# An antibody Fv against the SH3b domain of Listeria grayi p60

A tryptophan on a beta strand was the most distinctive residue of the site on this target, the SH3b domain of the probable endopeptidase p60 from Listeria grayi.

Target sequence: KVEKSVSATWLNVRHAPDANEKILTSLKGRTVVKVESSEANGWNKISFDNGKTGYVNGKYLSDAK

Starting Fv: VH: QVQLVQSGAEVKKPGSSVKVSCKASGGNFRDKDTHWVRQAPGQGLEWMGEIDPAKGDTDYNQRFKGRVTITADESTSTAYMELSSLRSEDTAVYYCARKPDDDDDSRGFIWGQGTLVTVSS VL: DIVMTQTPLSLSVTPGQPASISCRSSQSLEDPDLPVMLHWYLQKPGQSPQLLIYEASNRFSGVPDRFSGSGSGTDFTLKISRVEAEDVGVYYCMQALFLPLTFGQGTKLEIK

Predicted starting complex, target first:
Amino acid sequence: KVEKSVSATWLNVRHAPDANEKILTSLKGRTVVKVESSEANGWNKISFDNGKTGYVNGKYLSDAK
Amino acid sequence: QVQLVQSGAEVKKPGSSVKVSCKASGGNFRDKDTHWVRQAPGQGLEWMGEIDPAKGDTDYNQRFKGRVTITADESTSTAYMELSSLRSEDTAVYYCARKPDDDDDSRGFIWGQGTLVTVSS
Amino acid sequence: DIVMTQTPLSLSVTPGQPASISCRSSQSLEDPDLPVMLHWYLQKPGQSPQLLIYEASNRFSGVPDRFSGSGSGTDFTLKISRVEAEDVGVYYCMQALFLPLTFGQGTKLEIK
């Protein structure tokens, strides 16, 4: 698992690795998440908030500060 | 709707520091980041940085590189911006800003009234 | 940093006539996953900026319907269908998708 931080001012977390999938919640910029896996399409499965999981577009993740 | 009230105008000498306050009333201070933006006379707007008042996390525009410190005091619902090593080029109106009270984080800013800081010898 | 370029930098408009202001970003602000975080402000003489349009096309509360916004990707437009004397001031676009937040240079609107 790799820690990454949200590099946009906020980022939608989705049920599945696609921008058309249901939004579960949103994360503020600078939020640190753990990347569990990366999809070939660039989406990442992340864990956050003590065990919640979802998918985000990996283009908005950067190395943790 | 949140209101942002800033401290009064200041006249400073080069090489000194200034600390501007921004008191939020209405809304919940912890829920929204406080941003700082400045505007030199007759010029455009320049984002300086922000603070998450709940966590204390900050982010600064690199062009200010170590001269800006942003803090927050939850007990008084007040954010502060301190700019050090002042130069004449830092003469500007300094604004604080926050997103509107609704829960939509993608909206733009509501602004304080501005604080004129004049740096002259 | 994302560069926001406004055109024109100044315009002078006869009351009752339309006005149009363009804002272009150096990178796309549009993404299927995120709202379009492009906002417009008016700074009237002697005042702080006030929010007009958020997310490219939504009027903020209390903003007259003669103001409208449109655009996508890198190209955005603010339109005023019939300019009134109270509309004078400087208009700024701002992108809020990437840090640092950045503004256009401003467009000064005057009545002639």
């Amino acid at each position: 698992k790799v820690e990454k931080s949200v590099s946009a001012t906020w980022l939608n977390v989705r049920h599945a690795p696609d921008a058309n999938e249901k939004i579960l919640t949103s994360l503020k910029g600078r939020t640190v998440v753990k990347v569990e896996s990366s999809e070939a399409n660039g989406w990442n499965k992340i864990s956050f908030d003590n065990g919640k999981t979802g998918y985000v577009n990996g283009k908005y993740l950067s190395d943790a500060k | 709707q949140v209101q942002l009230v800033q401290s009064g105008a200041e006249v400073k000498k080069p090489g000194s520091s200034v600390k501007v306050s921004c008191k939020a009333s209405g809304g919940n201070f912890r829920d929204k980041d406080t941003h700082w933006v400045r505007q030199a006379p007759g010029q455009g707007l320049e984002w300086m940085g922000e603070i998450d008042p709940a966590k204390g996390d900050t982010d600064y525009n690199q062009r200010f590189k170590g001269r800006v410190t942003i803090t927050a005091d939850e007990s008084t619902s007040t954010a502060y911006m301190e700019l050090s090593s002042l130069r004449s080029e830092d003469t500007a109106v300094y604004y604080c800003a926050r997103k509107p009270d609704d829960d939509d984080d993608s909206r733009g800013f509501i602004w304080g009234q501005g604080t004129l800081v004049t740096v002259s010898s | 940093d994302i560069v926001m370029t406004q055109t024109p930098l100044s315009l002078s408009v006869t009351p009752g006539q339309p006005a149009s202001i363009s804002c272009r970003s150096s990178q796309s602000l549009e993404d299927p996953d995120l709202p379009v975080m492009l906002h417009w402000y008016l700074q009237k003489p002697g005042q702080s900026p006030q929010l007009l349009i958020y997310e490219a096309s939504n009027r903020f509360s209390g903003v007259p319907d003669r103001f409208s916004g449109s655009g996508s990707g890198t190209d955005f437009t603010l339109k005023i269908s019939r300019v009134e004397a109270e509309d004078v001031g400087v208009y700024y676009c701002m992108q809020a998708l990437f840090l640092p937040l950045t503004f256009g240079q401003g467009t000064k609107l005057e009545i002639k």

All structures and binding effects here were predicted by computation, and none was measured. Binder residues are marked heavy or light and numbered sequentially along each chain; unmarked residues are the target's. Each step modified the incumbent, the best design so far.

## Around CDR-L1 and CDR-L3

Step 1 combined heavy D33Q in CDR-H1 with light P35W in CDR-L1. The starting Fv had no reliable pose, so its contacts were unknown. With these substitutions, predicted association seemed just as poor. No pose emerged, and neither was kept.

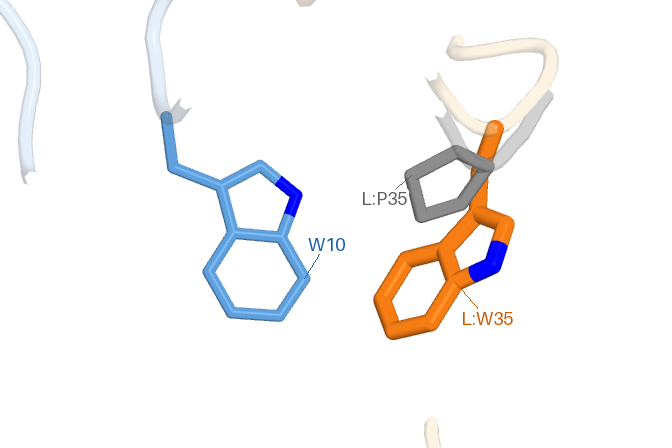
Light P35W near target W10, with the old side chain gray, the new one orange and the target blue. Only one of the repeated predictions is pictured each time, with dashes for its possible hydrogen bonds; the text goes by what most predictions agree on, which may be fewer bonds.

Step 2 tried heavy D33N with light L97G in CDR-L3, again without known contacts. The predicted outcome was no change in affinity. Removing a charge and a side chain left the Fv unplaced, and the start remained the incumbent.

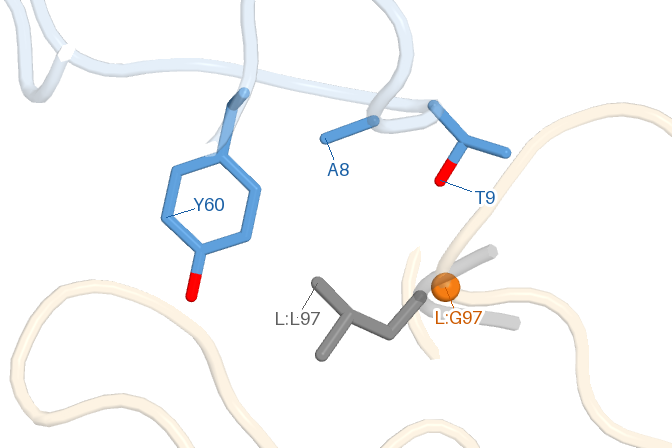
Light L97G near target A8, T9 and Y60.

Step 3 made light L34V and light M37Q in the unplaced CDR-L1. The prediction flagged the pair as probably indistinguishable from the incumbent. There was still no interface to interpret, and both were dropped.

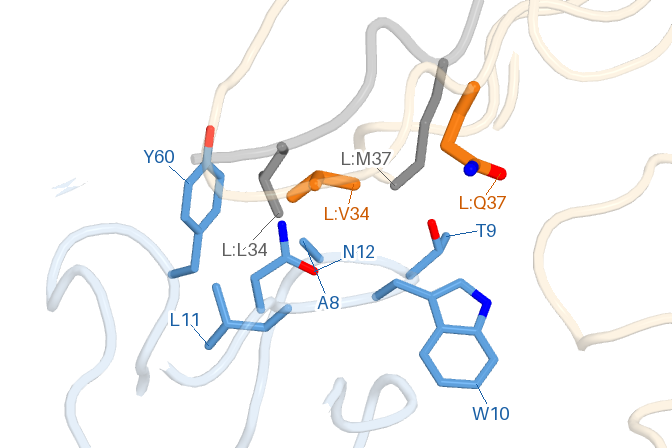
Light L34V and light M37Q near target A8 to N12 and Y60.

Step 4 introduced light M37R and light L97Y into the same starting Fv. With them, predicted association seemed to improve, and both were kept. A credible pose appeared: light R37 lay against target W10, and the backbone of light Y97 hydrogen-bonded to T9. Either substitution could have helped anchor the loops.

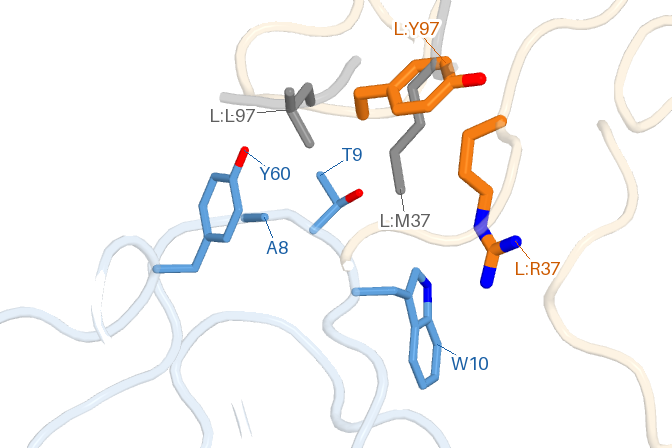
Light L97Y and light M37R near target A8, T9, W10 and Y60.

## The K28 and N12 sides of the site

Step 5 made heavy D33W and, in CDR-H2, heavy D52Q. Both aspartates had formed salt bridges with target K28. The predicted outcome was a loss of affinity, and the incumbent stayed. The pose became uncertain, plausibly because the lysine lost its acidic partners.

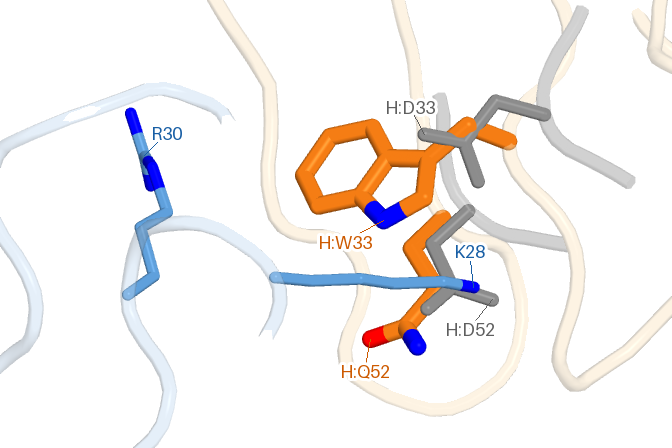
Heavy D33W and heavy D52Q near target K28 and R30.

Step 6 paired light P32L with light L34S. The proline had touched A19 and hydrogen-bonded through its backbone to N12 and R14; the leucine had rested on Y60. Modelling flagged the pair as probably looser, and it was discarded. No dependable pose remained, perhaps because the loop lost both rigidity and a hydrophobic contact.

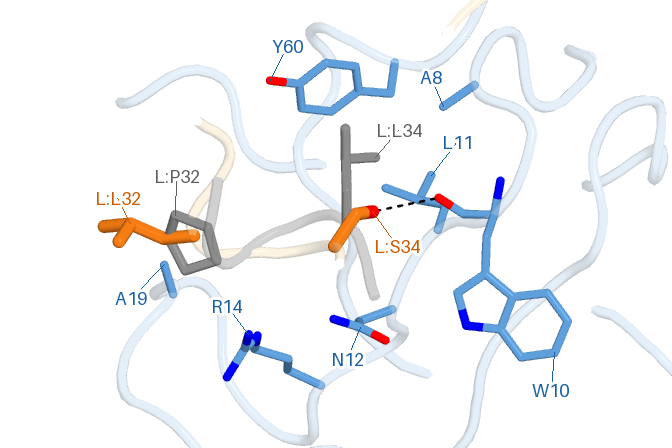
Light P32L and light L34S near target N12, R14, A19 and Y60.

## The surface around W10

Step 7 combined heavy T34I with the reversion light R37M. The CDR-H1 threonine had made no lasting target contact, while the arginine had lain against W10. With this pair, predicted association seemed to improve greatly, and both were carried forward.

Light M37 still covered W10, and heavy I34 still lacked a steady contact. CDR-L1 gained a backbone hydrogen bond to N12 and packing on L11, and its salt bridge to K59 passed from light D31 to light D33. The heavy chain lost some packing on R30 and W10. Uncharged methionine may have suited the indole ring better, though the isoleucine could have helped indirectly.

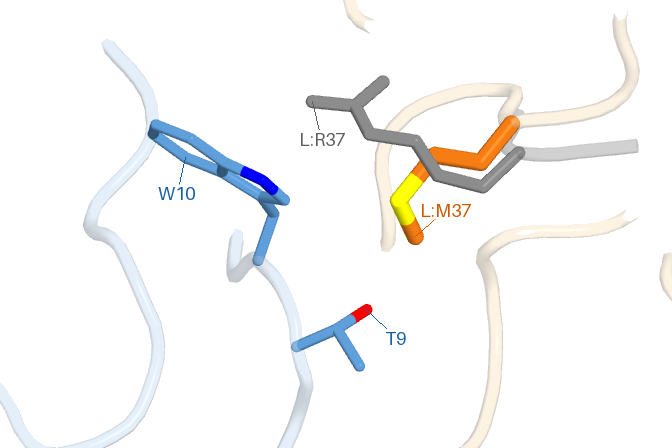
Light R37M near target T9 and W10.

Step 8 made heavy K99I in CDR-H3 and light F98Y in CDR-L3. The lysine had only grazed W10, and the phenylalanine T9. The predicted outcome was a gain of affinity, and both joined the incumbent. Heavy I99 packed against W10, light Y98 brushed T9 and Y60, and heavy K55 gained a hydrogen bond to the R30 backbone. Nonpolar cover for the tryptophan was a likely reason, although neither substitution was tested alone.

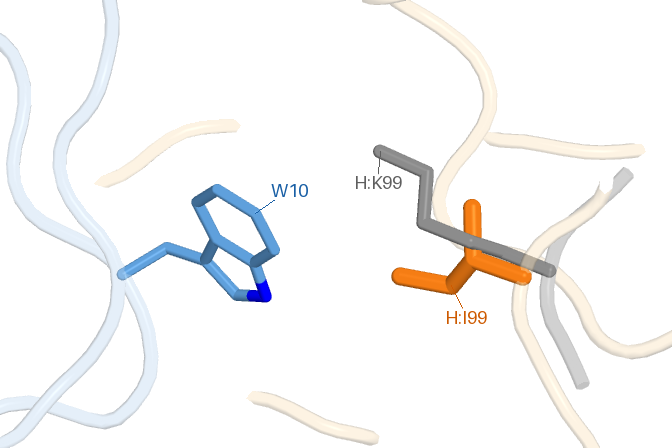
Heavy K99I near target W10.

Step 9 tried heavy I99L and light A96L, where isoleucine had contacted W10 and the alanine backbone had bonded to T9. Predicted binding was flagged as probably indistinguishable from the incumbent's, and neither was adopted. Both contacts survived, suggesting that these positions tolerated another aliphatic side chain.

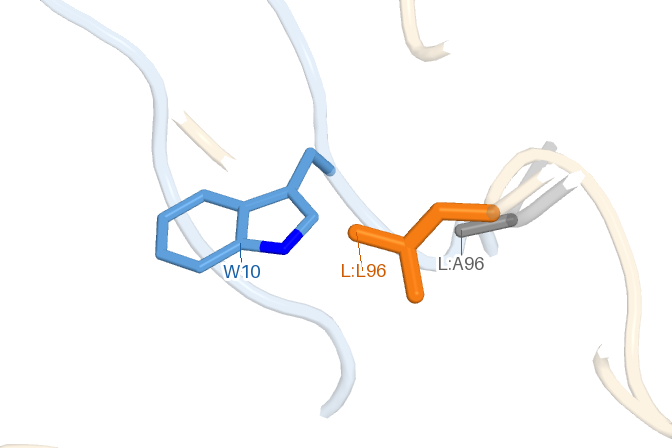
Light A96L near target W10.

## The R30 patch and the light-chain loops

Step 10 made heavy E50W in CDR-H2 and light Y97S. The glutamate had formed a salt bridge with R30, and the tyrosine backbone had bonded to T9. With these changes, predicted association seemed to deteriorate sharply, and both were rejected. Serine kept the T9 bond, but heavy W50 merely packed against R30, and heavy I99 came off W10. Trading a charge pair for bulk may have displaced the heavy chain, though losing the tyrosine could also have mattered.

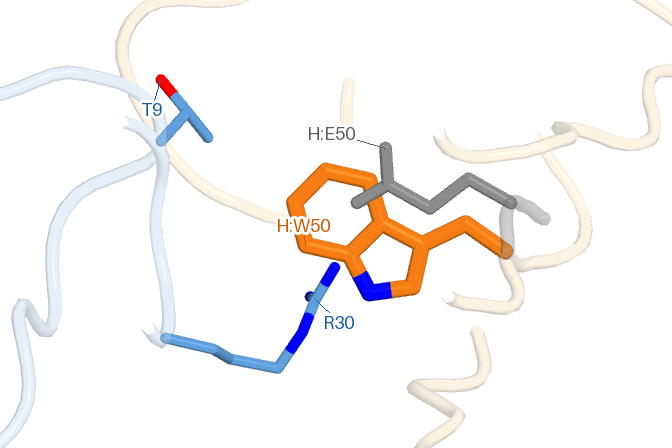
Heavy E50W near target T9 and R30.

Step 11 combined light P32I, at the proline contacting N12, R14 and A19, with light L99K, at a CDR-L3 leucine touching T9. The predicted outcome was a loss of affinity, so the incumbent stood. Those contacts persisted, but the new lysine sat close to R30, making charge repulsion a plausible cause.

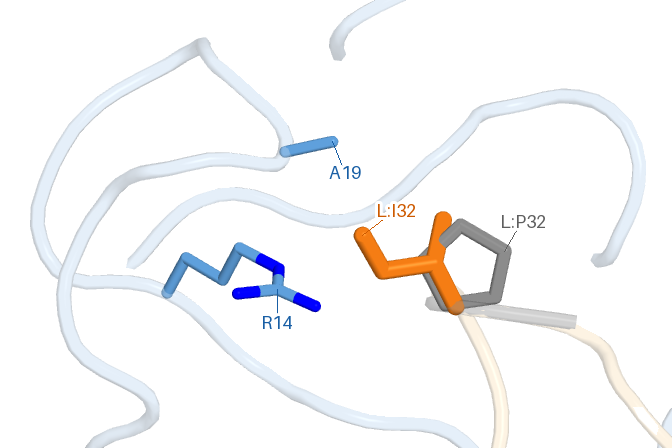
Light P32I near target R14 and A19.

Step 12 made heavy D57R in CDR-H2 and heavy R107P in CDR-H3. The aspartate had packed and paired with R30; the arginine had covered W10 and hydrogen-bonded to S26. The prediction flagged the variant as probably looser, and it was dropped. Heavy R57 brought positive charge beside K28 and R30, while heavy P107 touched W10 without bonding to S26. Either change could explain the loss.

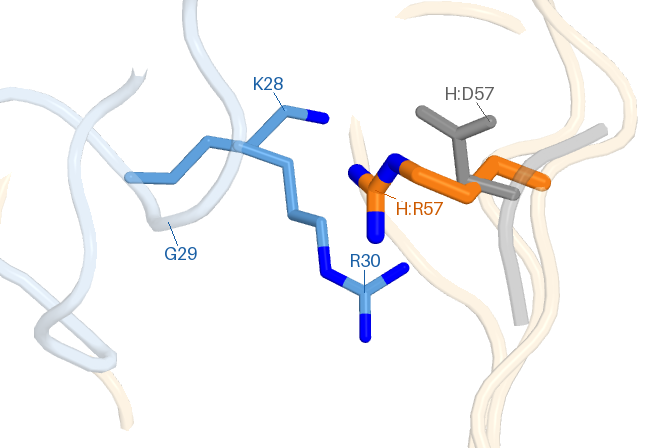
Heavy D57R near target K28, G29 and R30.

Step 13 replaced two prolines through light P32E and light P35L. The first had engaged N12, R14 and A19, the second W10. With both gone, predicted association seemed to deteriorate greatly, and neither substitution was kept. Local contacts did not explain this: they persisted, and light L35 added a backbone bond to W10 and packing on S26. A more flexible loop may have shifted the Fv, since heavy I99 lost its packing on W10.

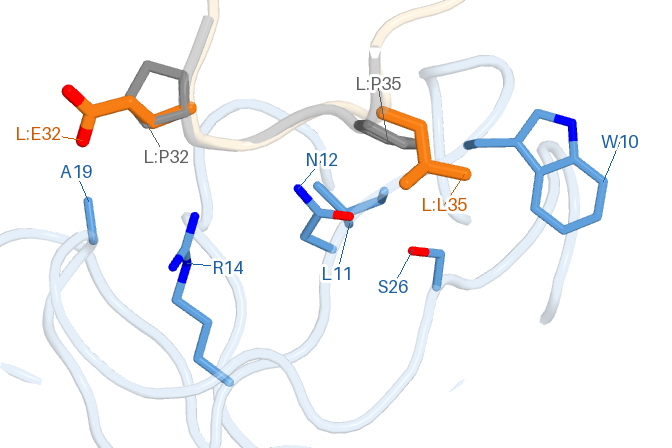
Light P32E and light P35L near target W10, N12, R14, A19 and S26.

Step 14 tried heavy D57E, at an acidic partner of R30, and light Y98F, at a ring that skimmed T9 and Y60. The predicted outcome was essentially no change in affinity, and the incumbent stayed. Heavy E57 touched R30 without a salt bridge, heavy K55 lost its hydrogen bond, and light F98 grazed only T9. Those polar contacts seemed dispensable, perhaps because other acids surrounded R30.

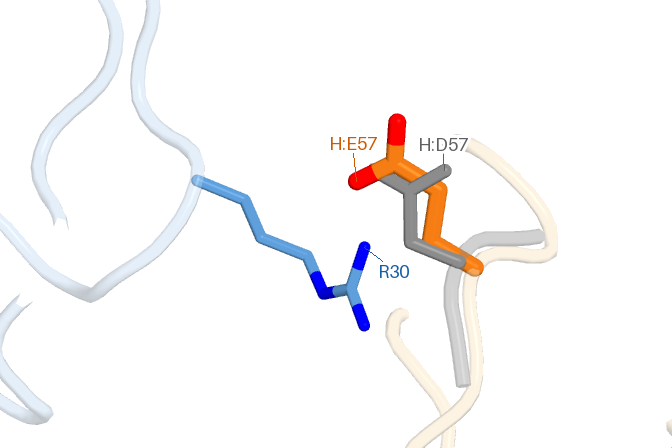
Heavy D57E near target R30.

## Contacts at Y60 and K28

Step 15 made light D31L and light M37F in CDR-L1. The aspartate had packed against and hydrogen-bonded to Y60, and the methionine had covered W10. Modelling flagged the pair as probably far looser, and it was discarded. The Fv could no longer be placed reliably; a missing hydrogen bond or a rigid ring crowding W10 might have been responsible.

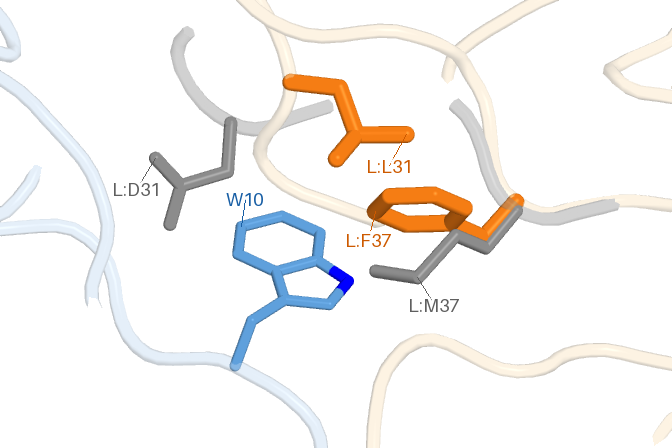
Light D31L and light M37F near target W10, with the old binder laid onto the new pose.

Step 16 combined heavy D52F, at a salt bridge to K28, with light Y98V, at the glancing contact with T9 and Y60. With these, predicted association seemed to deteriorate markedly, and the incumbent was retained. Heavy F52 lay against K28, light V98 brushed T9, and heavy I99 slipped off W10. Nonpolar contact with the lysine probably could not replace charge pairing, though the valine may have contributed.

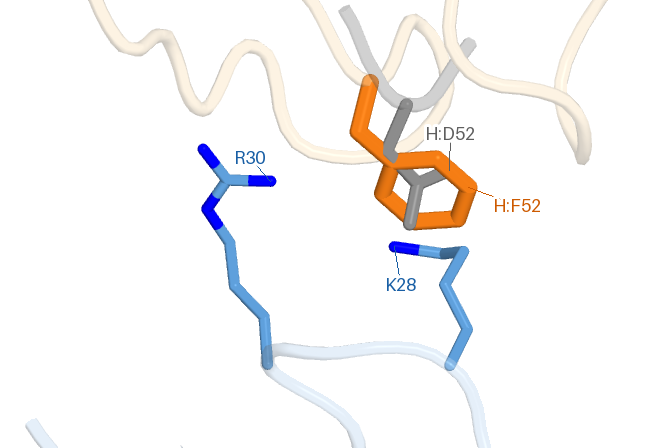
Heavy D52F near target K28 and R30.

Step 17 made light L34P and light Y98F. The leucine had rested on Y60 and bonded through its backbone to N12; the tyrosine had skimmed T9 and Y60. The predicted outcome was a large loss of affinity, and both were dropped. The new residues each packed against A8 and Y60, but the N12 bond vanished, as did heavy I99's packing on W10. Proline, which has no backbone NH to donate, was the likelier cause, since light Y98F had been tolerated in step 14.

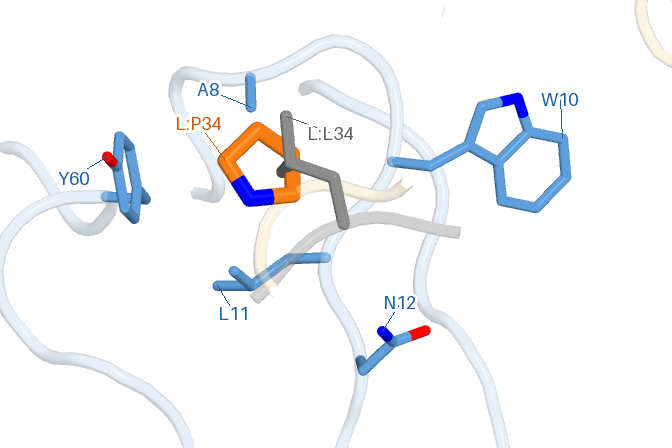
Light L34P near target A8, N12 and Y60.

## The whole interface

The best design came from step 8 and carried heavy T34I, heavy K99I, light L97Y and light F98Y. It had a confidently modelled interface and was predicted to bind far better than the start.

Final Fv: VH: QVQLVQSGAEVKKPGSSVKVSCKASGGNFRDKDIHWVRQAPGQGLEWMGEIDPAKGDTDYNQRFKGRVTITADESTSTAYMELSSLRSEDTAVYYCARIPDDDDDSRGFIWGQGTLVTVSS VL: DIVMTQTPLSLSVTPGQPASISCRSSQSLEDPDLPVMLHWYLQKPGQSPQLLIYEASNRFSGVPDRFSGSGSGTDFTLKISRVEAEDVGVYYCMQAYYLPLTFGQGTKLEIK

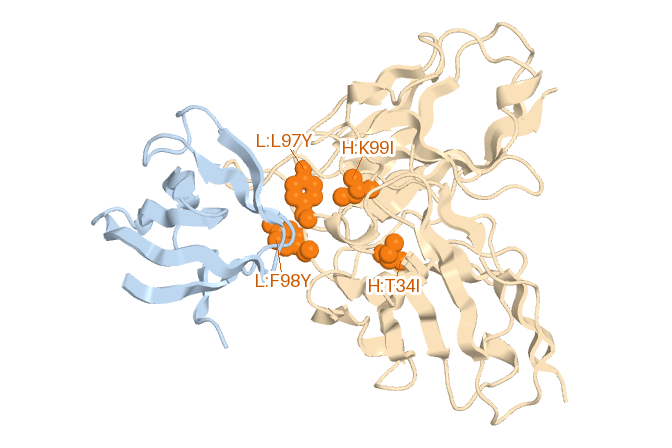
The final complex, with the target pale blue, the binder pale orange and side chains that differ from the start as orange spheres.

The predictions favored nonpolar cover for target W10, from isoleucine or leucine at heavy 99, methionine at light 37 and proline at light 35, with heavy R107 alongside. Every large loss that retained a pose lacked the heavy I99 packing. They also favored acids facing K28 and R30, at heavy 33, 50, 52, 57 and 59.

On the light chain, the favored arrangement placed light D31 and light L34 against Y60, with backbone hydrogen bonds from light 32 to 34 to N12 and from light 96 and 97 to T9. Light Y97, light Y98 and heavy I34 accompanied predicted gains, although their separate contributions stayed unresolved.

With the caution that substitutions came in pairs, the predictions argued against adding positive charge near R30, exchanging the acids for bulky hydrophobic residues, and removing or adding prolines in CDR-L1.